A surface that mixes hydrophobic side chains with carboxylates poses a double problem: a binder must cover the first without stripping the second of polar partners. The target here, a MoaD/ThiS family protein from Cellvibrionales, presents such a surface to a nanobody. Every structure and every effect on binding below is computed, not measured.

Target sequence: MINLLFFGRLGDFAKNVPDTIDASTPREIIEFLQQDFPILAAELRDPHVLIAVNKSIADWDSELTDDCEVAFLPPVTGG

Starting nanobody: QVQLQESGGGLVQAGGSLRLTCALSERIPSSYKVGWFRQPPGKEREFVASLLWYIGRPHYTDSVKGRFTISRDNAENTLYLQMNSLKTEDTAVYYCAAWSVYKRDPVEGVEYWGQGTQVTVSS

Backbone model:
Amino acid sequence: MINLLFFGRLGDFAKNVPDTIDASTPREIIEFLQQDFPILAAELRDPHVLIAVNKSIADWDSELTDDCEVAFLPPVTGG
Amino acid sequence: QVQLQESGGGLVQAGGSLRLTCALSERIPSSYKVGWFRQPPGKEREFVASLLWYIGRPHYTDSVKGRFTISRDNAENTLYLQMNSLKTEDTAVYYCAAWSVYKRDPVEGVEYWGQGTQVTVSS
């Protein structure tokens, strides 16, 4: 199982998302979320959203290990 | 509501093989896992194998790796467990189960159970 974190405004869209998921890559996480939480999934597809695995920057196809933490961070804007 | 119906259990000698079948009454969401649990005599129900239905990726408990193979047929909406090199320790009631990818504990997180099929492995 993978531990999920949604930072900043992404958390507003993740209110009912359980805190764990069984997935092998961040891309699989978004694919499952697209089916069950489509508004959150749309927000996560912003190319400026960052992915961290165990607090290290990762990409959509990073291989996830059991009990690792996957965090989605919103883009930082000067707005 | 999905309903699960197992078949294919029976009596087999050690070293033998059986194939269990689980018919699903309707299609399940792609964010669901399906799998097999077993309850040996006098013991608690335990995880055997699972499959992410959409992707087809399997997972096995250590004691069955290399001997059991989980698979599915999307067209027939059916889950299989091929059990080879059976041991007396594999004697149990085998249950088909379904649960979402969001559930942490396989036993406590199961949403749908079949009624079970007896597998008996004699020496």

Numbering runs sequentially along each chain, and all swaps are in the binder. At the start, binder Ser31, Leu52, Ile55 and Val101 surround target Phe32, while binder Lys33, Arg57 and Arg104 form salt bridges with target Asp22, Glu28 and Asp67, respectively.

## Trial 1: positions 58 and 102

Swapping proline 58 to alanine and tyrosine 102 to tryptophan is predicted to strengthen binding. In CDR3, Trp102 keeps tyrosine's hydrogen bond to target Asp36, loses those to Thr20 and Phe32, and adds packing against Leu4, Val17, Phe32 and Leu33. The larger ring plausibly buries more hydrophobic surface, though position 58 may contribute despite having no lasting contact. Both swaps are kept.

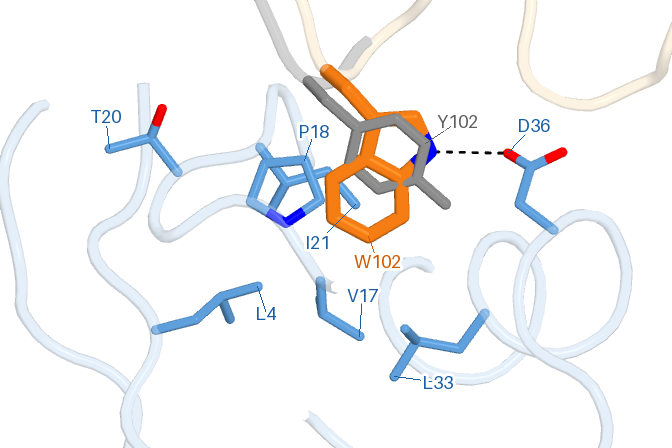
Tyrosine 102 to tryptophan near target Leu4, Pro18, Ile21 and Asp36, with the old side chain gray, the new one orange and the target blue. Throughout, dashed lines are the polar contacts of just the one model drawn; a bond that most other predictions lack is treated as absent in the text.

## Trial 2: positions 101 and 102

Valine 101 to glycine with tryptophan 102 to phenylalanine is predicted to weaken binding greatly. Val101 had rested on target Ile21 and Phe32 while pairing its backbone with that of Asp22; the variant has no reliable placement. Glycine removes that packing surface and phenylalanine cannot donate a side-chain hydrogen bond, so either could be responsible.

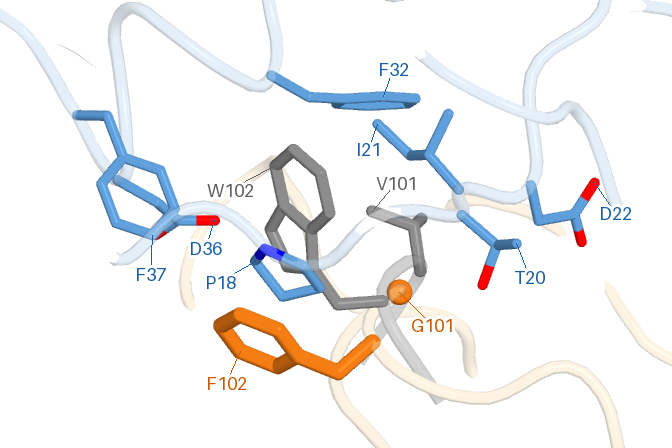
Valine 101 to glycine and tryptophan 102 to phenylalanine, overlaid on the earlier pose near target Ile21, Phe32 and Asp36.

## Trial 3: positions 57, 101 and 102

With arginine 57 to serine, valine 101 to leucine and tryptophan 102 to arginine, the design ranks far lower. No convincing complex emerges. Likely costs include losing Arg57's salt bridge to target Glu28 and putting a charge among Trp102's hydrophobic neighbours.

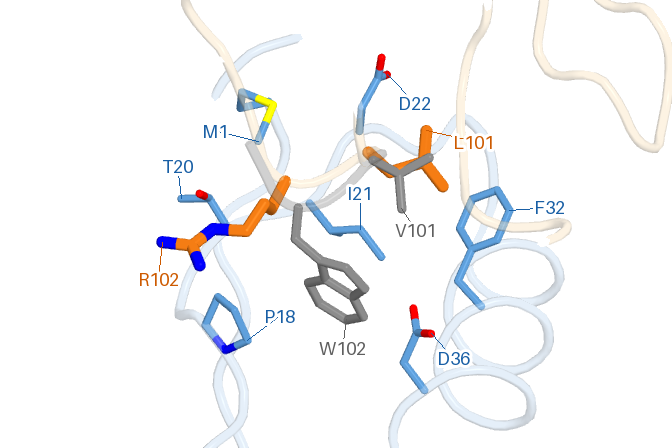
Valine 101 to leucine and tryptophan 102 to arginine, overlaid on the earlier pose near target Pro18, Ile21 and Phe32.

## Trial 4: positions 30 and 31

Serine 30 to aspartate plus serine 31 to glutamate is predicted to impair binding severely. These CDR1 serines had hydrogen-bonded to target Gln35 and Asp36, respectively. The variant's position is uncertain, but two new carboxylates would probably repel Asp36.

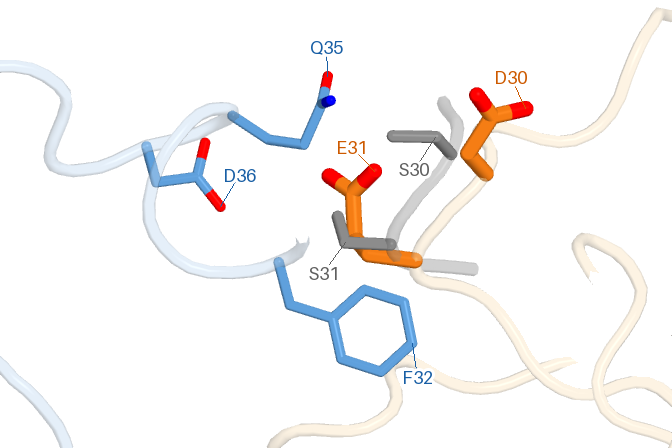
Serine 30 to aspartate and serine 31 to glutamate beside target Phe32, Gln35 and Asp36.

## Trial 5: positions 52, 102 and 104

Together, leucine 52 to glycine, tryptophan 102 to leucine and arginine 104 to tyrosine are predicted to be very harmful. Leu52 and Trp102 had both covered target Phe32, and Arg104 lay against target Met1. No dependable pose remains, perhaps because two of the swaps remove so much packing surface.

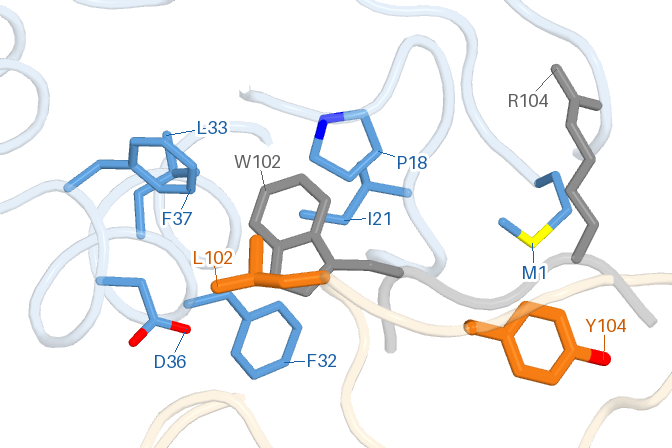
Tryptophan 102 to leucine and arginine 104 to tyrosine near target Met1, Ile21 and Phe32.

## Trial 6: positions 52 and 55

Leucine 52 to phenylalanine with isoleucine 55 to valine ranks about the same. In CDR2, Phe52 reaches target Asp22 as well as Phe32, while Val55 keeps target Glu28 but lets go of Phe32. Binder Ser30 also loses its hydrogen bond. Gains and losses may cancel, and the pair is not kept.

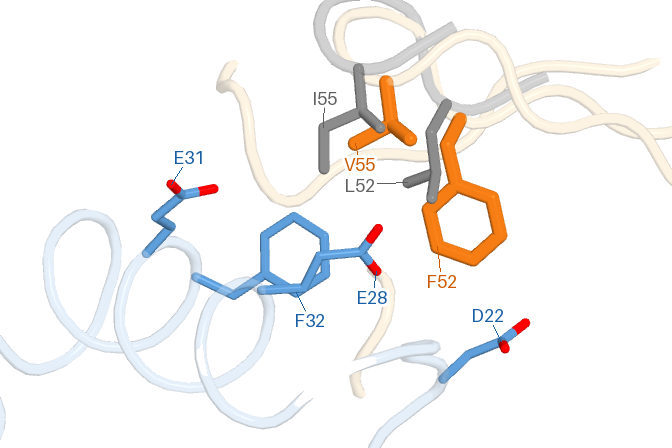
Leucine 52 to phenylalanine and isoleucine 55 to valine near target Asp22, Glu28 and Phe32.

## Trial 7: positions 29, 57 and 102

Binding is predicted to diminish sharply with proline 29 to leucine, arginine 57 to lysine and tryptophan 102 to leucine. Pro29 had only grazed target Gln35, and lysine preserves Arg57's charge. Suspicion therefore falls on the lost ring and hydrogen bond at 102, though there is no trustworthy complex to check.

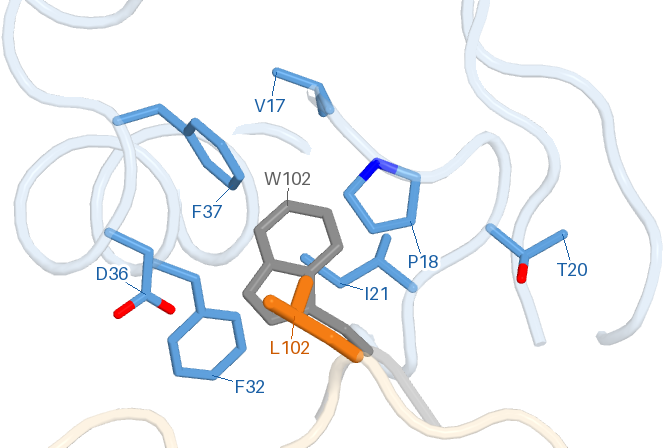
Tryptophan 102 to leucine, overlaid on the earlier pose near target Pro18, Ile21 and Asp36.

## Trial 8: positions 101 and 104

Valine 101 to tyrosine with arginine 104 to leucine ranks far lower. The binder cannot be placed with confidence. Tyrosine may be too bulky for valine's seat on target Ile21 and Phe32, while leucine removes a positive charge facing an acidic surface.

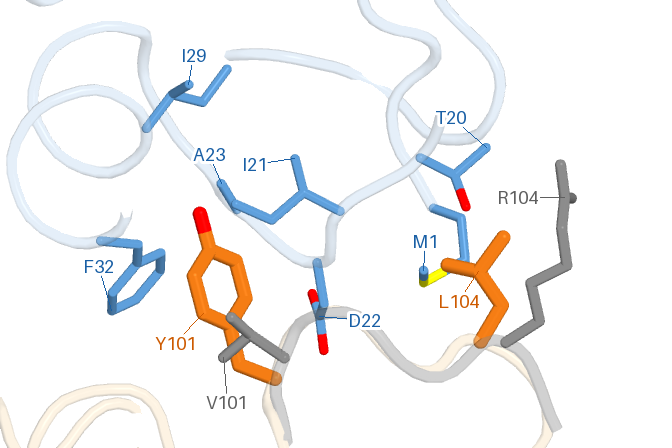
Valine 101 to tyrosine and arginine 104 to leucine, overlaid on the earlier pose near target Met1, Ile21 and Phe32.

## Trial 9: positions 57, 101 and 104

Arginine 57 to lysine, valine 101 to serine and arginine 104 to tyrosine are jointly predicted to weaken binding greatly. Again the pose is unresolved. Small, polar serine probably covers target Ile21 and Phe32 poorly, although the other swaps may share the blame.

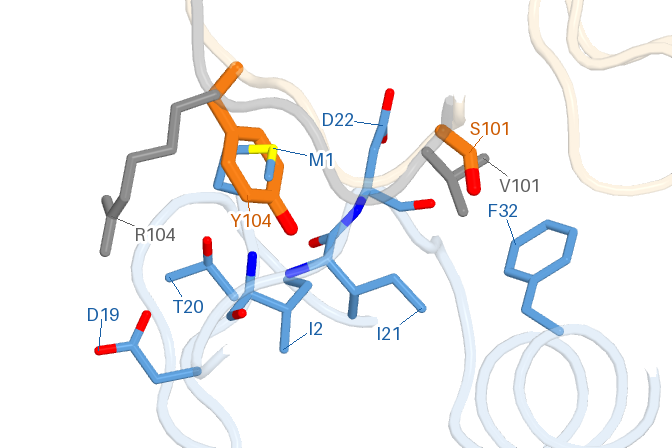
Valine 101 to serine and arginine 104 to tyrosine, overlaid on the earlier pose near target Met1, Ile21 and Phe32.

## Trial 10: positions 102 and 106

Tryptophan 102 to tyrosine with proline 106 to aspartate is predicted to improve binding. The restored tyrosine still hydrogen-bonds to target Asp36 but touches fewer hydrophobic residues, binder Ser30 loses its hydrogen bond, and position 106 has no stable contact before or after. The contacts do not explain the gain. Both swaps enter the best design so far.

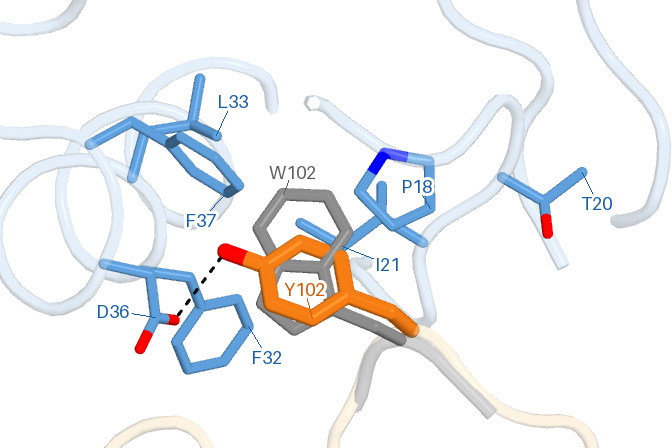
Tryptophan 102 to tyrosine among target Pro18, Ile21, Leu33 and Asp36.

## Trial 11: positions 52, 55 and 59

The combination of leucine 52 to alanine, isoleucine 55 to valine and histidine 59 to lysine is predicted to boost binding. Lys59 forms a salt bridge with target Asp22, which histidine only brushed. Ala52 nearly leaves target Phe32, while Val55 holds both Glu28 and Phe32. Binder Pro29, Ser30 and Ser31 gain contacts with target Gln35, so the smaller side chains may let the loops settle differently. All three swaps are carried forward, with none individually credited.

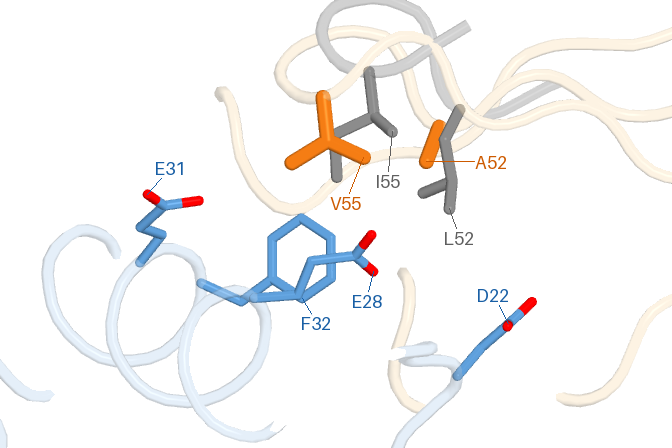
Leucine 52 to alanine and isoleucine 55 to valine near target Asp22, Glu28 and Phe32.

## Trial 12: positions 54 and 105

Tyrosine 54 to asparagine with aspartate 105 to glycine is predicted to be very harmful. Position 54 shifts from target Glu31 to Phe32, binder Ser31 loses its packing on Phe32, and binder Arg57 loses its bonds to target Asp22. Glycine removes a like charge near Asp22, but the lost contacts, or a floppier CDR3, may outweigh that relief.

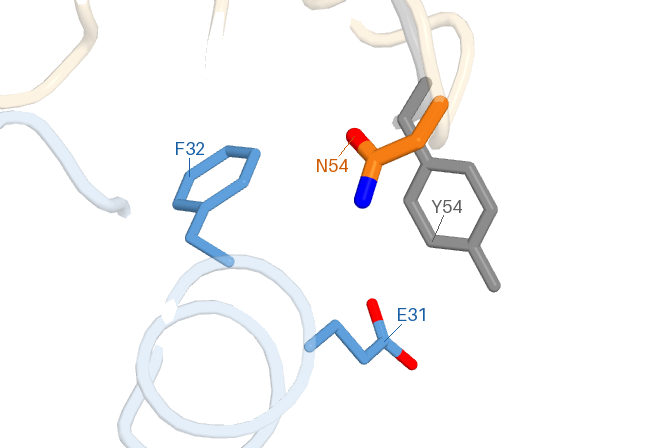
Tyrosine 54 to asparagine beside target Glu31 and Phe32.

## Trial 13: positions 54, 55 and 57

After tyrosine 54 to glutamate, valine 55 to histidine and arginine 57 to histidine, the design ranks lower. His55 preserves valine's contacts, but Glu54 gives up target Glu31. His57 hydrogen-bonds to target Ser24 and Glu28 without replacing arginine's salt bridges to Asp22 and Glu28. A more negative CDR2 probably suits this acidic patch less well.

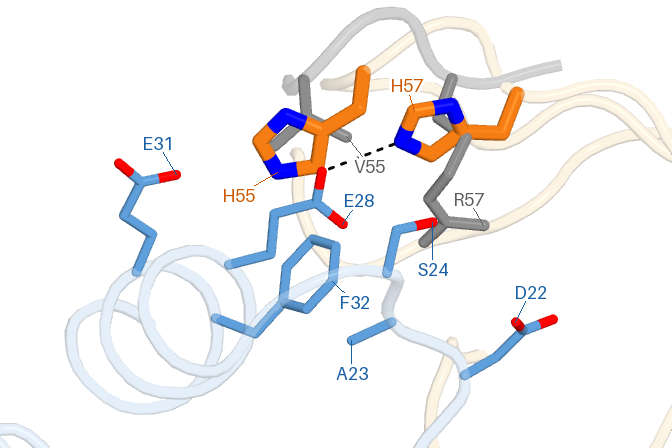
Valine 55 to histidine and arginine 57 to histidine near target Asp22, Ser24, Glu28 and Phe32.

## Trial 14: positions 30, 54 and 102

Serine 30 to asparagine, tyrosine 54 to isoleucine and tyrosine 102 to proline are predicted to impair binding severely. Asn30 adds contacts with target Glu31 and Gln35, and Ile54 moves onto target Phe32. Pro102, however, retains only target Pro18, losing Ile21 and the hydrogen bond to Asp36, which is plausibly the main cost.

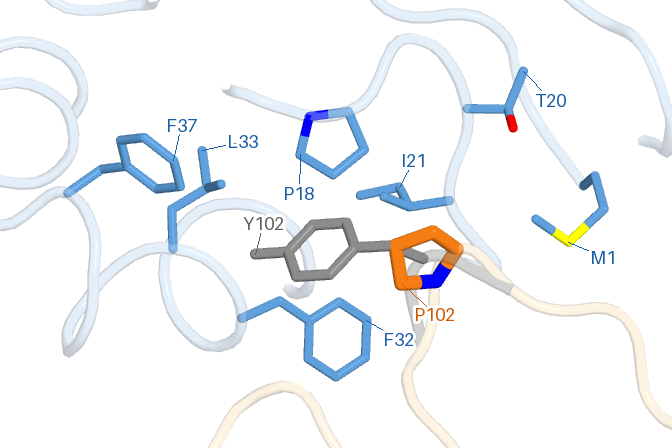
Tyrosine 102 to proline near target Pro18, Ile21 and Phe32.

## Trial 15: positions 101 and 103

Valine 101 to tyrosine with lysine 103 to valine is predicted to diminish binding sharply. Tyr101 keeps the backbone bond to target Asp22 and contact with Phe32 but loses Ile21, and binder Pro29 and Ser31 lose packing. Position 103 scarcely meets target Met1 in either form, so a poor fit at 101 seems the likelier cause.

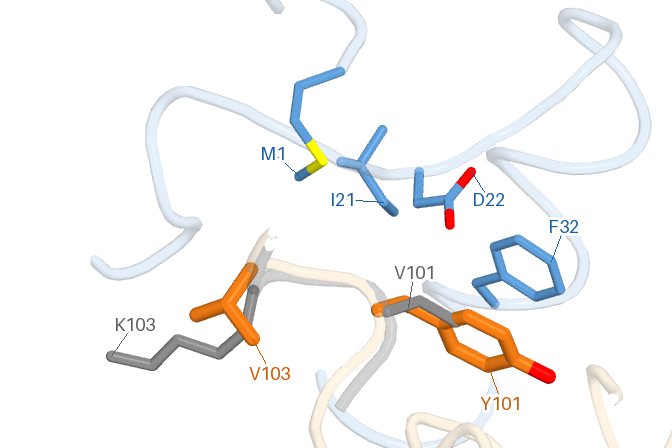
Valine 101 to tyrosine and lysine 103 to valine near target Met1, Ile21, Asp22 and Phe32.

## Trial 16: positions 30, 54 and 59

As a set, serine 30 to asparagine, tyrosine 54 to leucine and lysine 59 to histidine are predicted to be harmless. Asn30 keeps the hydrogen bond to target Gln35, and Leu54 spreads across target Glu31, Phe32 and Gln35. This may offset the lost salt bridge to target Asp22 and reduced packing by binder Pro29 and Ser31. The best design so far is unchanged.

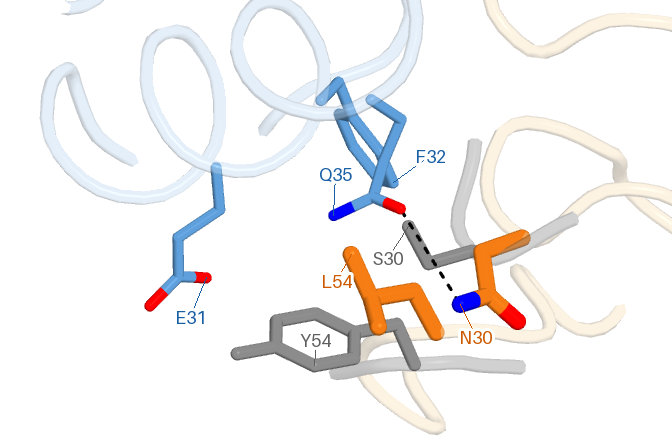
Serine 30 to asparagine and tyrosine 54 to leucine beside target Glu31, Phe32 and Gln35.

## Trial 17: positions 30, 31 and 104

Serine 30 to tyrosine, serine 31 to threonine and arginine 104 to serine leave predicted binding about the same. Tyr30 trades a hydrogen bond for packing on target Phe32 and Gln35, while Thr31 preserves the bond to target Asp36. Ser104 hardly reaches target Met1, suggesting that arginine's contact there is dispensable. These swaps are not kept.

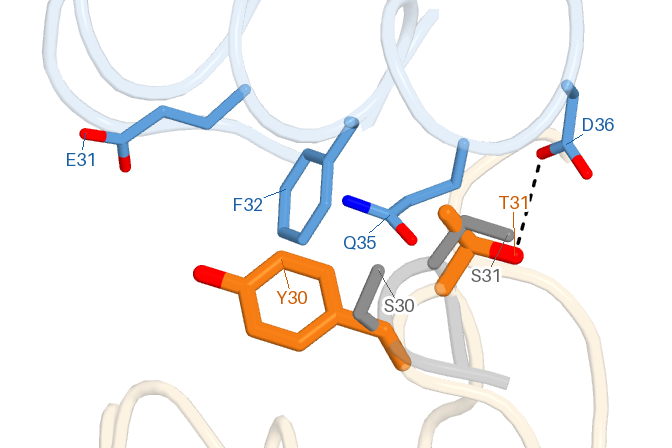
Serine 30 to tyrosine and serine 31 to threonine beside target Phe32, Gln35 and Asp36.

## What this target wants

The best design overall comes from trial 11 and ranks far higher than the start. It carries Ala52, Val55, Ala58, Lys59 and Asp106, with position 102 back to tyrosine.

Final sequence: QVQLQESGGGLVQAGGSLRLTCALSERIPSSYKVGWFRQPPGKEREFVASLAWYVGRAKYTDSVKGRFTISRDNAENTLYLQMNSLKTEDTAVYYCAAWSVYKRDDVEGVEYWGQGTQVTVSS

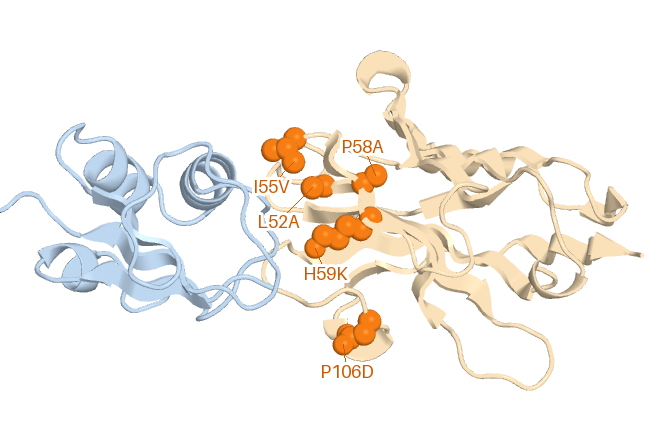
The final complex, with the target pale blue, the binder pale orange and side chains that differ from the start as orange spheres.

The predictions favor a compact hydrophobic valine at binder position 101, seated on target Ile21 and Phe32, beside an aromatic hydrogen-bond donor at 102, tyrosine or tryptophan, that reaches target Asp36. Around this core they favor positive side chains facing target Asp22 and Glu28: binder Arg57, the untested Lys33 and the apparently replaceable Lys59. Tyrosine or leucine at 54, a branched hydrophobic residue at 55 and a small hydroxyl side chain at 31 fit the target helix, while binder positions 30, 52 and 104 allow more variety.

The predictions argue against replacing Val101, removing the ring or its donor at 102, placing acids at 30 and 31, and trading away CDR2's positive charge or its hydrophobic surface at 54. Because every trial combines swaps, each of these preferences remains an inference.